User: The target is the head-tail joining protein from Jeongeupia, possibly just one domain of it.

Target sequence: MGSPADRHLYGSLRSLLRTFGEPAVLDDGTVIRVLFDAPVKLEGLPGGISLVDNLPTARYRLADLPAGTTTLHRRLITLRGQTWLVANVEPGDDGTERAQLGVRS

Starting nanobody, numbered sequentially along the chain: QVQLQESGGGLVQAGGSLRLSCAASGITSNNNIWAWYRQTPGKQRERIAIIFTGDYTNYVDSVKGRFTISRDDAKNTMYLQMNSLIPEDTAVYYCNLRRFTGGDLDDFWGRGTQVTVSS

The two are predicted to dock like this:
């Protein structure tokens, strides 16, 4: 916990998750709320240009994770009816984790 | 309106097998998460097997290697193959379906089917 401004910022994130968050199901069946961000699709170009650097992301509070779970890195998460691999994570200073979501092959 | 109907329960001797089915009506998509729960009197309902989209599965330790969850999306039906049954598997078994709808997750439950394993 940082300055009073940080406390206010955490309250805003909680409100954003409540208002704009959506359900995600963890691989143990636990439901958490996440802020999901899907990249704009730029496919259709000749030569097979890939958008792999624009993976979908999910941001969630670490406090919402099940007891004994400190990260979702390399775990499966289901949201919007799809099961994703949490391929990469970035920890935030605000008690969150931001996951880049990959598809399994 | 989504409705779930379990079938295949009954009385079986220890060491035997049963296959439970759960048929869903009123669903229009295949992006659902299915699970089997069981409950004995005086205890909380326990999720024993879950199958996610993409057919990823997870099990509680007490049934790993003995039970197999599967689904047939063409029939809107989930199955639980239960092998090497023991008396401790005696319970009411419940079908659960979770459906993603527009940023929400709906829960649906069957009425349950009794499984009794005799020694």
């Amino acid at each position: 916990m940082g300055s009073p401004a940080d406390r206010h910022l955490y309250g805003s994130l909680r409100s954003l998750l409540r208002t704009f968050g959506e359900p995600a199901v963890l691989d143990d069946g636990t439901v958490i709320r996440v802020l999901f961000d899907a990249p704009v699709k730029l496919e259709g170009l000749p030569g097979g240009i890939s958008l792999v650097d624009n993976l979908p992301t999910a941001r969630y509070r670490l406090a919402d994770l099940p007891a004994g779970t400190t990260t979702l890195h390399r775990r499966l998460i289901t949201l919007r009816g799809q099961t994703w691999l949490v391929a990469n994570v970035e920890p935030g200073d605000d008690g969150t984790e931001r996951a880049q979501l990959g598809v399994r092959s | 309106q989504v409705q779930l109907q379990e079938s295949g329960g009954g009385l079986v001797q220890a060491g035997g097998s049963l296959r439970l089915s759960c048929a869903a009506s009123g669903i229009t998509s295949n992006n659902n998460i299915w699970a089997w729960y069981r409950q004995t009197p005086g205890k909380q309902r326990e999720r024993i097997a879950i199958i996610f989209t993409g057919d990823y599965t997870n099990y509680v330790d007490s049934v790993k290697g003995r039970f197999t969850i599967s689904r047939d999306d063409a029939k809107n039906t989930m199955y639980l193959q239960m092998n090497s049954l023991i008396p401790e598997d005696t319970a009411v078994y419940y079908c659960n379906l979770r459906r993603f709808t527009g940023g929400d997750l709906d829960d649906f439950w069957g009425r349950g089917t009794q499984v009794t394993v005799s020694s």

Reply: Every structure and binding effect here is a prediction model's presumably reasonable guess, and none has been measured.

User: What does W34M/T53I do to the starting nanobody?

Reply: Predicted affinity is about unchanged, so the start remains the reference. Neither W34 nor M34 makes steady contact with the target. In CDR2, T53 hydrogen-bonds to target G81 and T83, whereas I53 rests against T78 and G81 and keeps only its backbone bond to T83. The added packing may offset the lost hydroxyl.

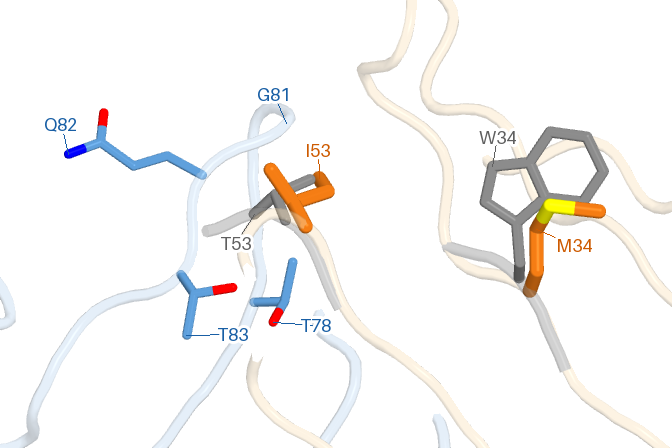
T53I and W34M near target T78, G81 and T83, with old side chains gray, new ones orange and target residues blue. Only one of the repeated predictions is pictured each time, with dashes for its possible hydrogen bonds; only those that persist from model to model count as bonds in the text.

User: How about N58E/R98L/D104S?

Reply: This mutant scores far below the reference, and the model cannot place it confidently. N58 in CDR2 and R98 in CDR3 normally hydrogen-bond to the backbone of target D27 and G29, respectively, while binder D104 only grazes P23. A glutamate near the acidic D27 and D28 could be repelled, but no single mutation can be blamed.

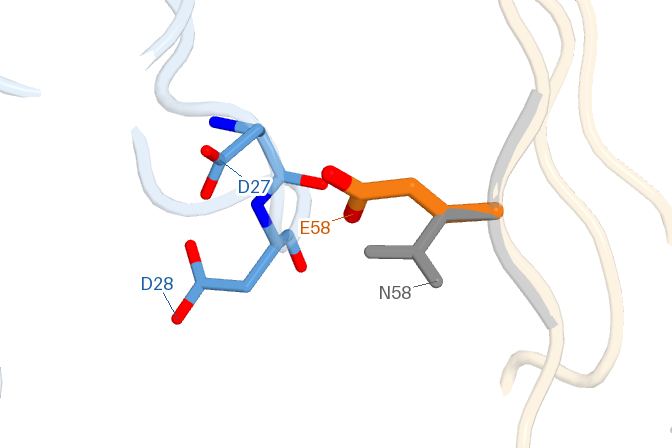
N58E near target D27 and D28, with the mutant overlaid on the reference pose.

User: And N58Y by itself?

Reply: It is a poorer predicted binder. The tyrosine lies against target D27 and D28 but gives up the asparagine's hydrogen bond to the D27 backbone, apparently an unfavorable trade in this setting.

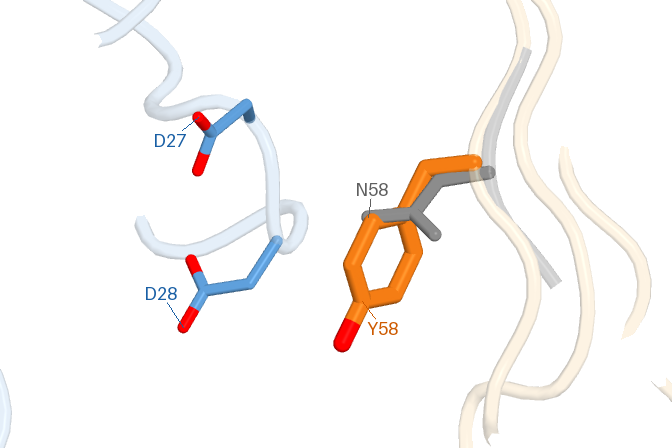
N58Y beside target D27 and D28.

User: What happens with Y56D?

Reply: It scores level with the reference, which stays as it is. Y56 in CDR2 touches target L76, T83 and R104. The aspartate keeps L76, loses T83 and forms a salt bridge with R104, so charge pairing seems to make up for the missing ring.

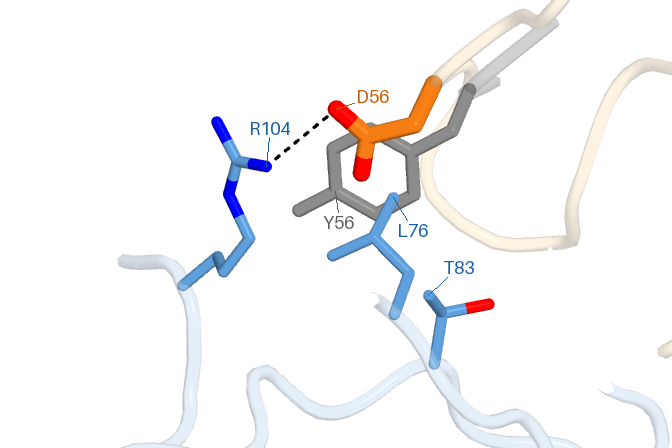
Y56D with target L76, T83 and R104.

User: What about F100K?

Reply: Predicted affinity is far lower, and no reliable pose emerges. F100 in CDR3 lies along the target from T78 through L79 and R80 to G81. Lysine lacks that broad, flat surface and would bring a positive charge close to R80. The result suggests that this phenylalanine anchors the interface.

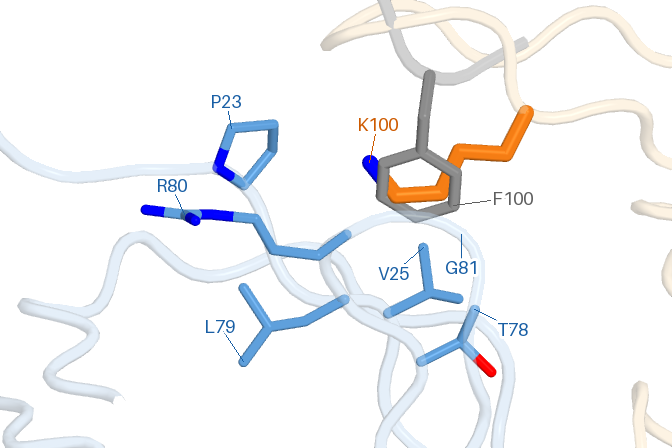
F100K with target T78, L79, R80 and G81.

User: How does G103A fare?

Reply: It scores above the reference and takes its place. The CDR3 glycine only brushes target E22 and P23, while alanine packs against E22 and R80, and binder F100 now reaches target V25 too. The methyl group probably fills a small gap and may also steady the loop.

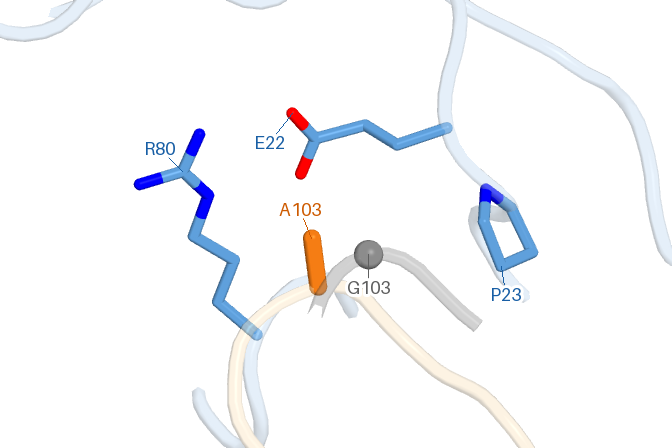
G103A near target E22, P23 and R80.

User: With A103 in place, what does F52V/F100L/L105F do?

Reply: The mutant is a much poorer predicted binder, with no dependable pose. In the reference, F52 in CDR2 covers target V25, L26 and D27, F100 covers V25 and T78 to G81, and L105 in CDR3 meets P23 and V31. All the replacements are hydrophobic, so shape seems to matter as well, though their effects cannot be separated.

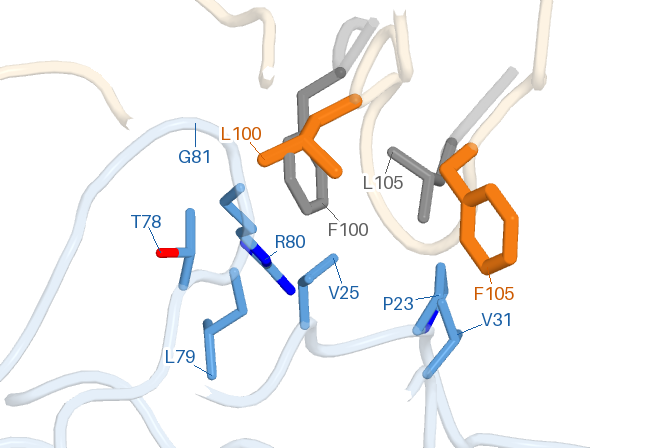
F100L and L105F overlaid on the reference pose, near target P23, V25, V31 and T78 to G81.

User: What if the only mutation is F52H?

Reply: Predicted affinity holds roughly steady, and the reference is kept. Histidine still touches target D27 and exchanges the packing on V25 and L26 for hydrogen bonds to the D27 backbone and to T78. Meanwhile, binder N58 loses its own bond to that backbone and merely rests against D27, so gains and losses may cancel.

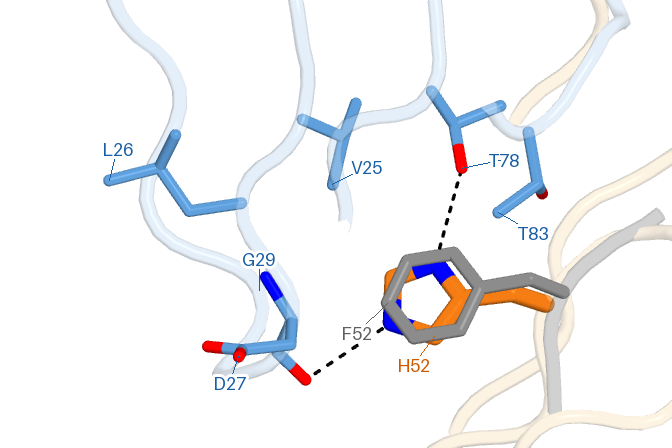
F52H with target V25, L26, D27 and T78.

User: And Y56F/L105I?

Reply: It scores far below the reference. F56 keeps target L76 but loses R104, I105 keeps P23 but loses V31, and binder F100 slips off V25. Since position 56 tolerates aspartate, I suspect that the branched isoleucine fits poorly, but the pair does not establish that.

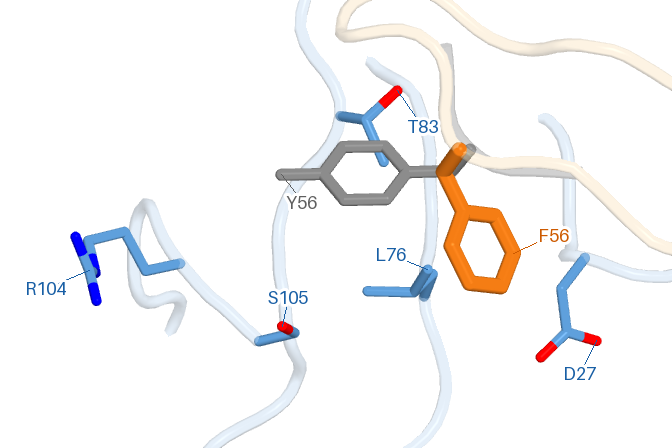
Y56F near target L76, T83 and R104.

User: How does N58Y behave now that the reference carries A103?

Reply: This time it scores about the same, and it is not adopted. Tyrosine again replaces the hydrogen bond to target D27 with packing, and binder F52 loses touch with target L26. The contacts do not explain why the earlier penalty disappears.

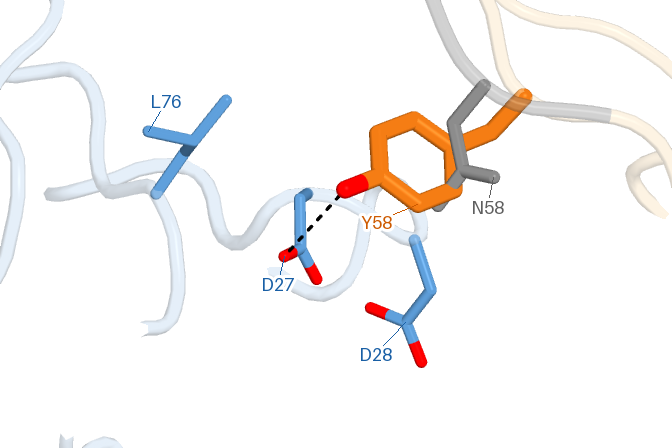
N58Y near target D27, D28 and L76.

User: What comes of T53P/Y56H?

Reply: Predicted affinity is higher, making this the new reference. Proline gives up the threonine's side-chain hydrogen bonds around target G81 and T83, but keeps the backbone bond to T83 and packs against T78. H56 sits against L76 and T83, where the tyrosine meets L76 and R104. Proline may stiffen CDR2 in a useful shape, or the smaller ring may fit better, and the credit belongs to the pair.

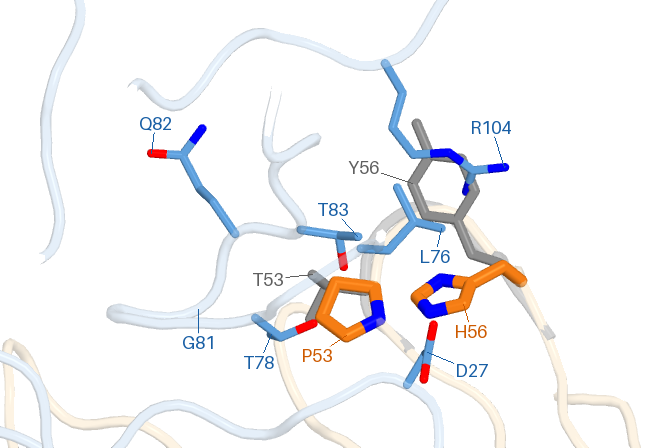
T53P and Y56H with target L76, T78, G81, T83 and R104.

User: What does F52K do on that background?

Reply: The mutant scores below the reference. Lysine forms a salt bridge with target D27 and a hydrogen bond to the L76 backbone, but the ring's packing on V25 and D27 is gone. Elsewhere in the binder, N58 loses its bond to D27, framework R47 shifts its packing from G29 to D28, and P53 reaches G81. A ring seems to be worth more here than a complementary charge.

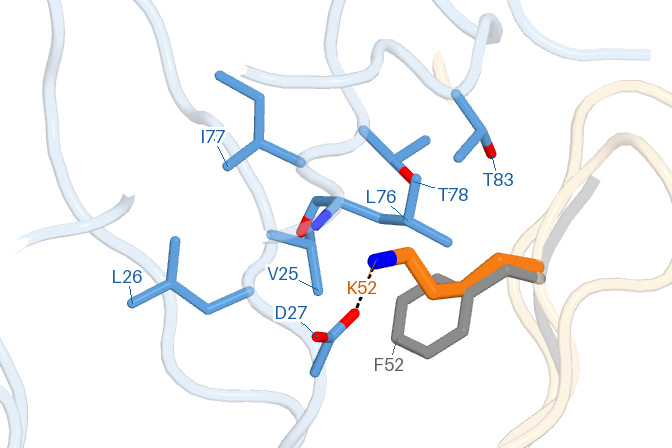
F52K with target V25, D27 and L76.

User: Does N31S make a difference?

Reply: Hardly any in predicted affinity, so N31 stays. Both small polar residues touch target G81 from CDR1, suggesting that this contact does not need the amide.

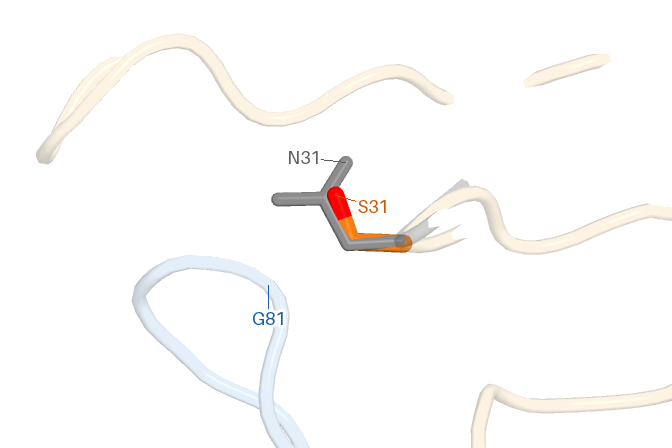
N31S beside target G81.

User: What about L105G?

Reply: It is a poorer predicted binder. Leucine spans target P23 and V31, whereas glycine scarcely reaches P23, and binder R98 also loses its hydrogen bond to the G29 backbone. Removing the side chain probably uncovers a hydrophobic patch and loosens CDR3.

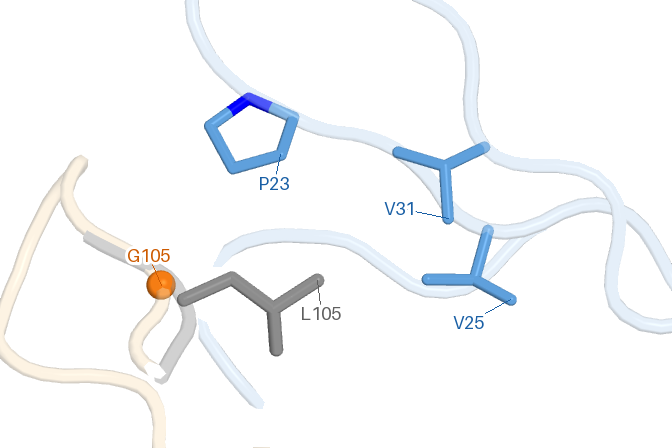
L105G with target P23, V25 and V31.

User: How does I33K/G54K turn out?

Reply: Predicted affinity is far lower, and the pose becomes uncertain. I33 in CDR1 normally sits against target V25 and T78, where a lysine's charge would likely be buried without a partner. G54 in CDR2 lies just within reach of target R104, which could repel a lysine. Either or both may be responsible.

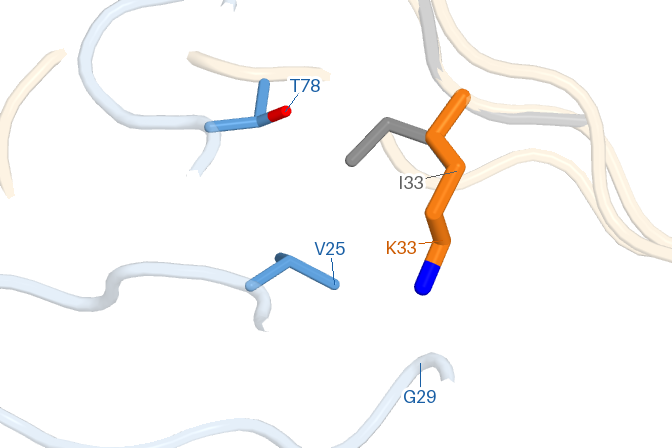
I33K near target V25, G29 and T78, with the mutant overlaid on the reference pose.

User: And P53T/A103D?

Reply: This one scores below the reference. The restored threonine only skims target G81 and T83, without the proline's T78 packing or backbone bond. Binder H56 loses T83, although F52 gains T78. D103 touches target E22 and R80 but places its negative charge next to that of E22. Both a looser CDR2 and charge repulsion are plausible causes.

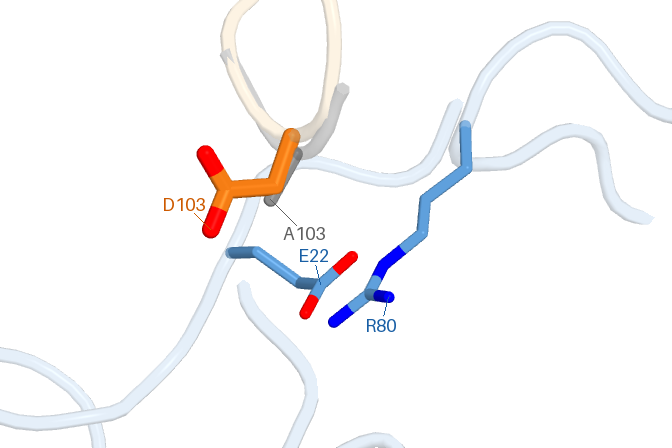
A103D with target E22 and R80.

User: What does F52H/N58Y/R98L give?

Reply: It is a better predicted binder and becomes the reference. H52 keeps the phenylalanine's packing on target V25 and D27 while adding hydrogen bonds to T78 and the backbone of L26 and D27. Y58 trades its predecessor's hydrogen bond for packing on D27 and D28, and L98 trades the arginine's bond to G29 for hydrophobic contact with V25.

Neither F52H nor N58Y helps alone on earlier references. They may complement each other, with histidine taking over the bond to D27, or R98L may supply the gain. Its presence here also suggests that R98L alone does not account for the collapse of N58E/R98L/D104S.

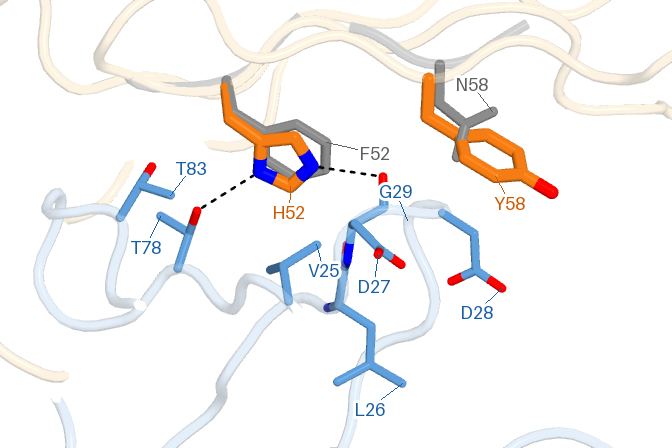
F52H and N58Y with target V25, L26, D27, D28 and T78.

User: What about I33V?

Reply: It scores on a par with the reference, so I33 is retained. Valine touches the same target residues, V25 and T78, and the isoleucine's extra carbon appears dispensable.

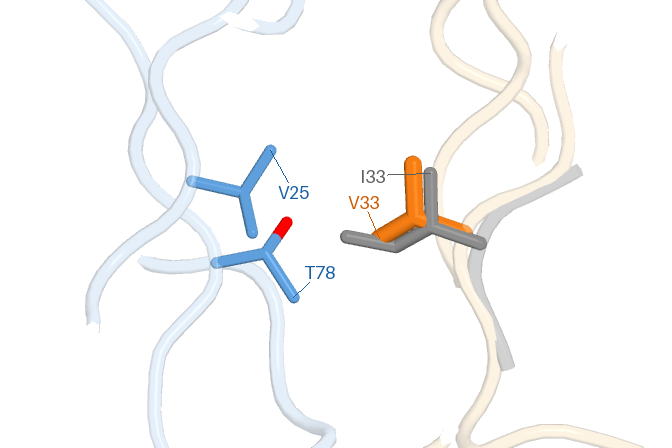
I33V with target V25 and T78.

User: Which design is best overall?

Reply: The one carrying F52H/T53P/Y56H/N58Y/R98L/A103 in place of the starting residues, the last of these from G103A. It is a far better predicted binder than the start, and its interface is modelled with confidence.

Its sequence is: QVQLQESGGGLVQAGGSLRLSCAASGITSNNNIWAWYRQTPGKQRERIAIIHPGDHTYYVDSVKGRFTISRDDAKNTMYLQMNSLIPEDTAVYYCNLLRFTGADLDDFWGRGTQVTVSS

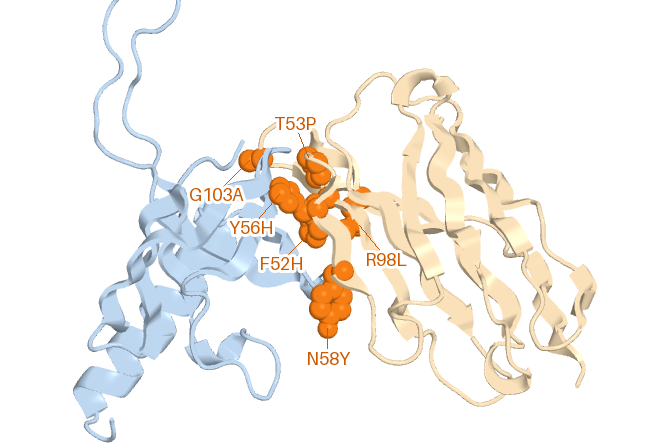
The whole final complex, with the target pale blue, the binder pale orange and side chains that differ from the start as orange spheres.

User: What does this target want from a binder?

Reply: The predictions favor close, largely uncharged packing on the target strands around V25 and T78. Binder F100, lying along T78 to G81, has the clearest support as an anchor. Position 33 suits isoleucine or valine against V25 and T78, and leucine at 105 covers P23 and V31. A small alanine at 103, beside E22, is the only mutation that raises predicted affinity by itself.

Along target L26 to D28, the predictions favor a ring at binder 52. The best combination has histidine there to hydrogen-bond with the backbone, tyrosine at 58 and leucine at 98 against V25, while framework R47 keeps its bond to the D28 backbone. Near L76, T78 and T83, P53 and H56 are favored as a pair, although both positions accept other residues, as does 31.

The mutations to avoid are lysine at 52 or 100 and glycine at 105. With less certainty, since they appear only in combinations, the predictions also argue against lysine at 33 or 54, acidic residues at 58 or 103 facing the target's own acids, and reshaping the hydrophobic side chains at 100 and 105.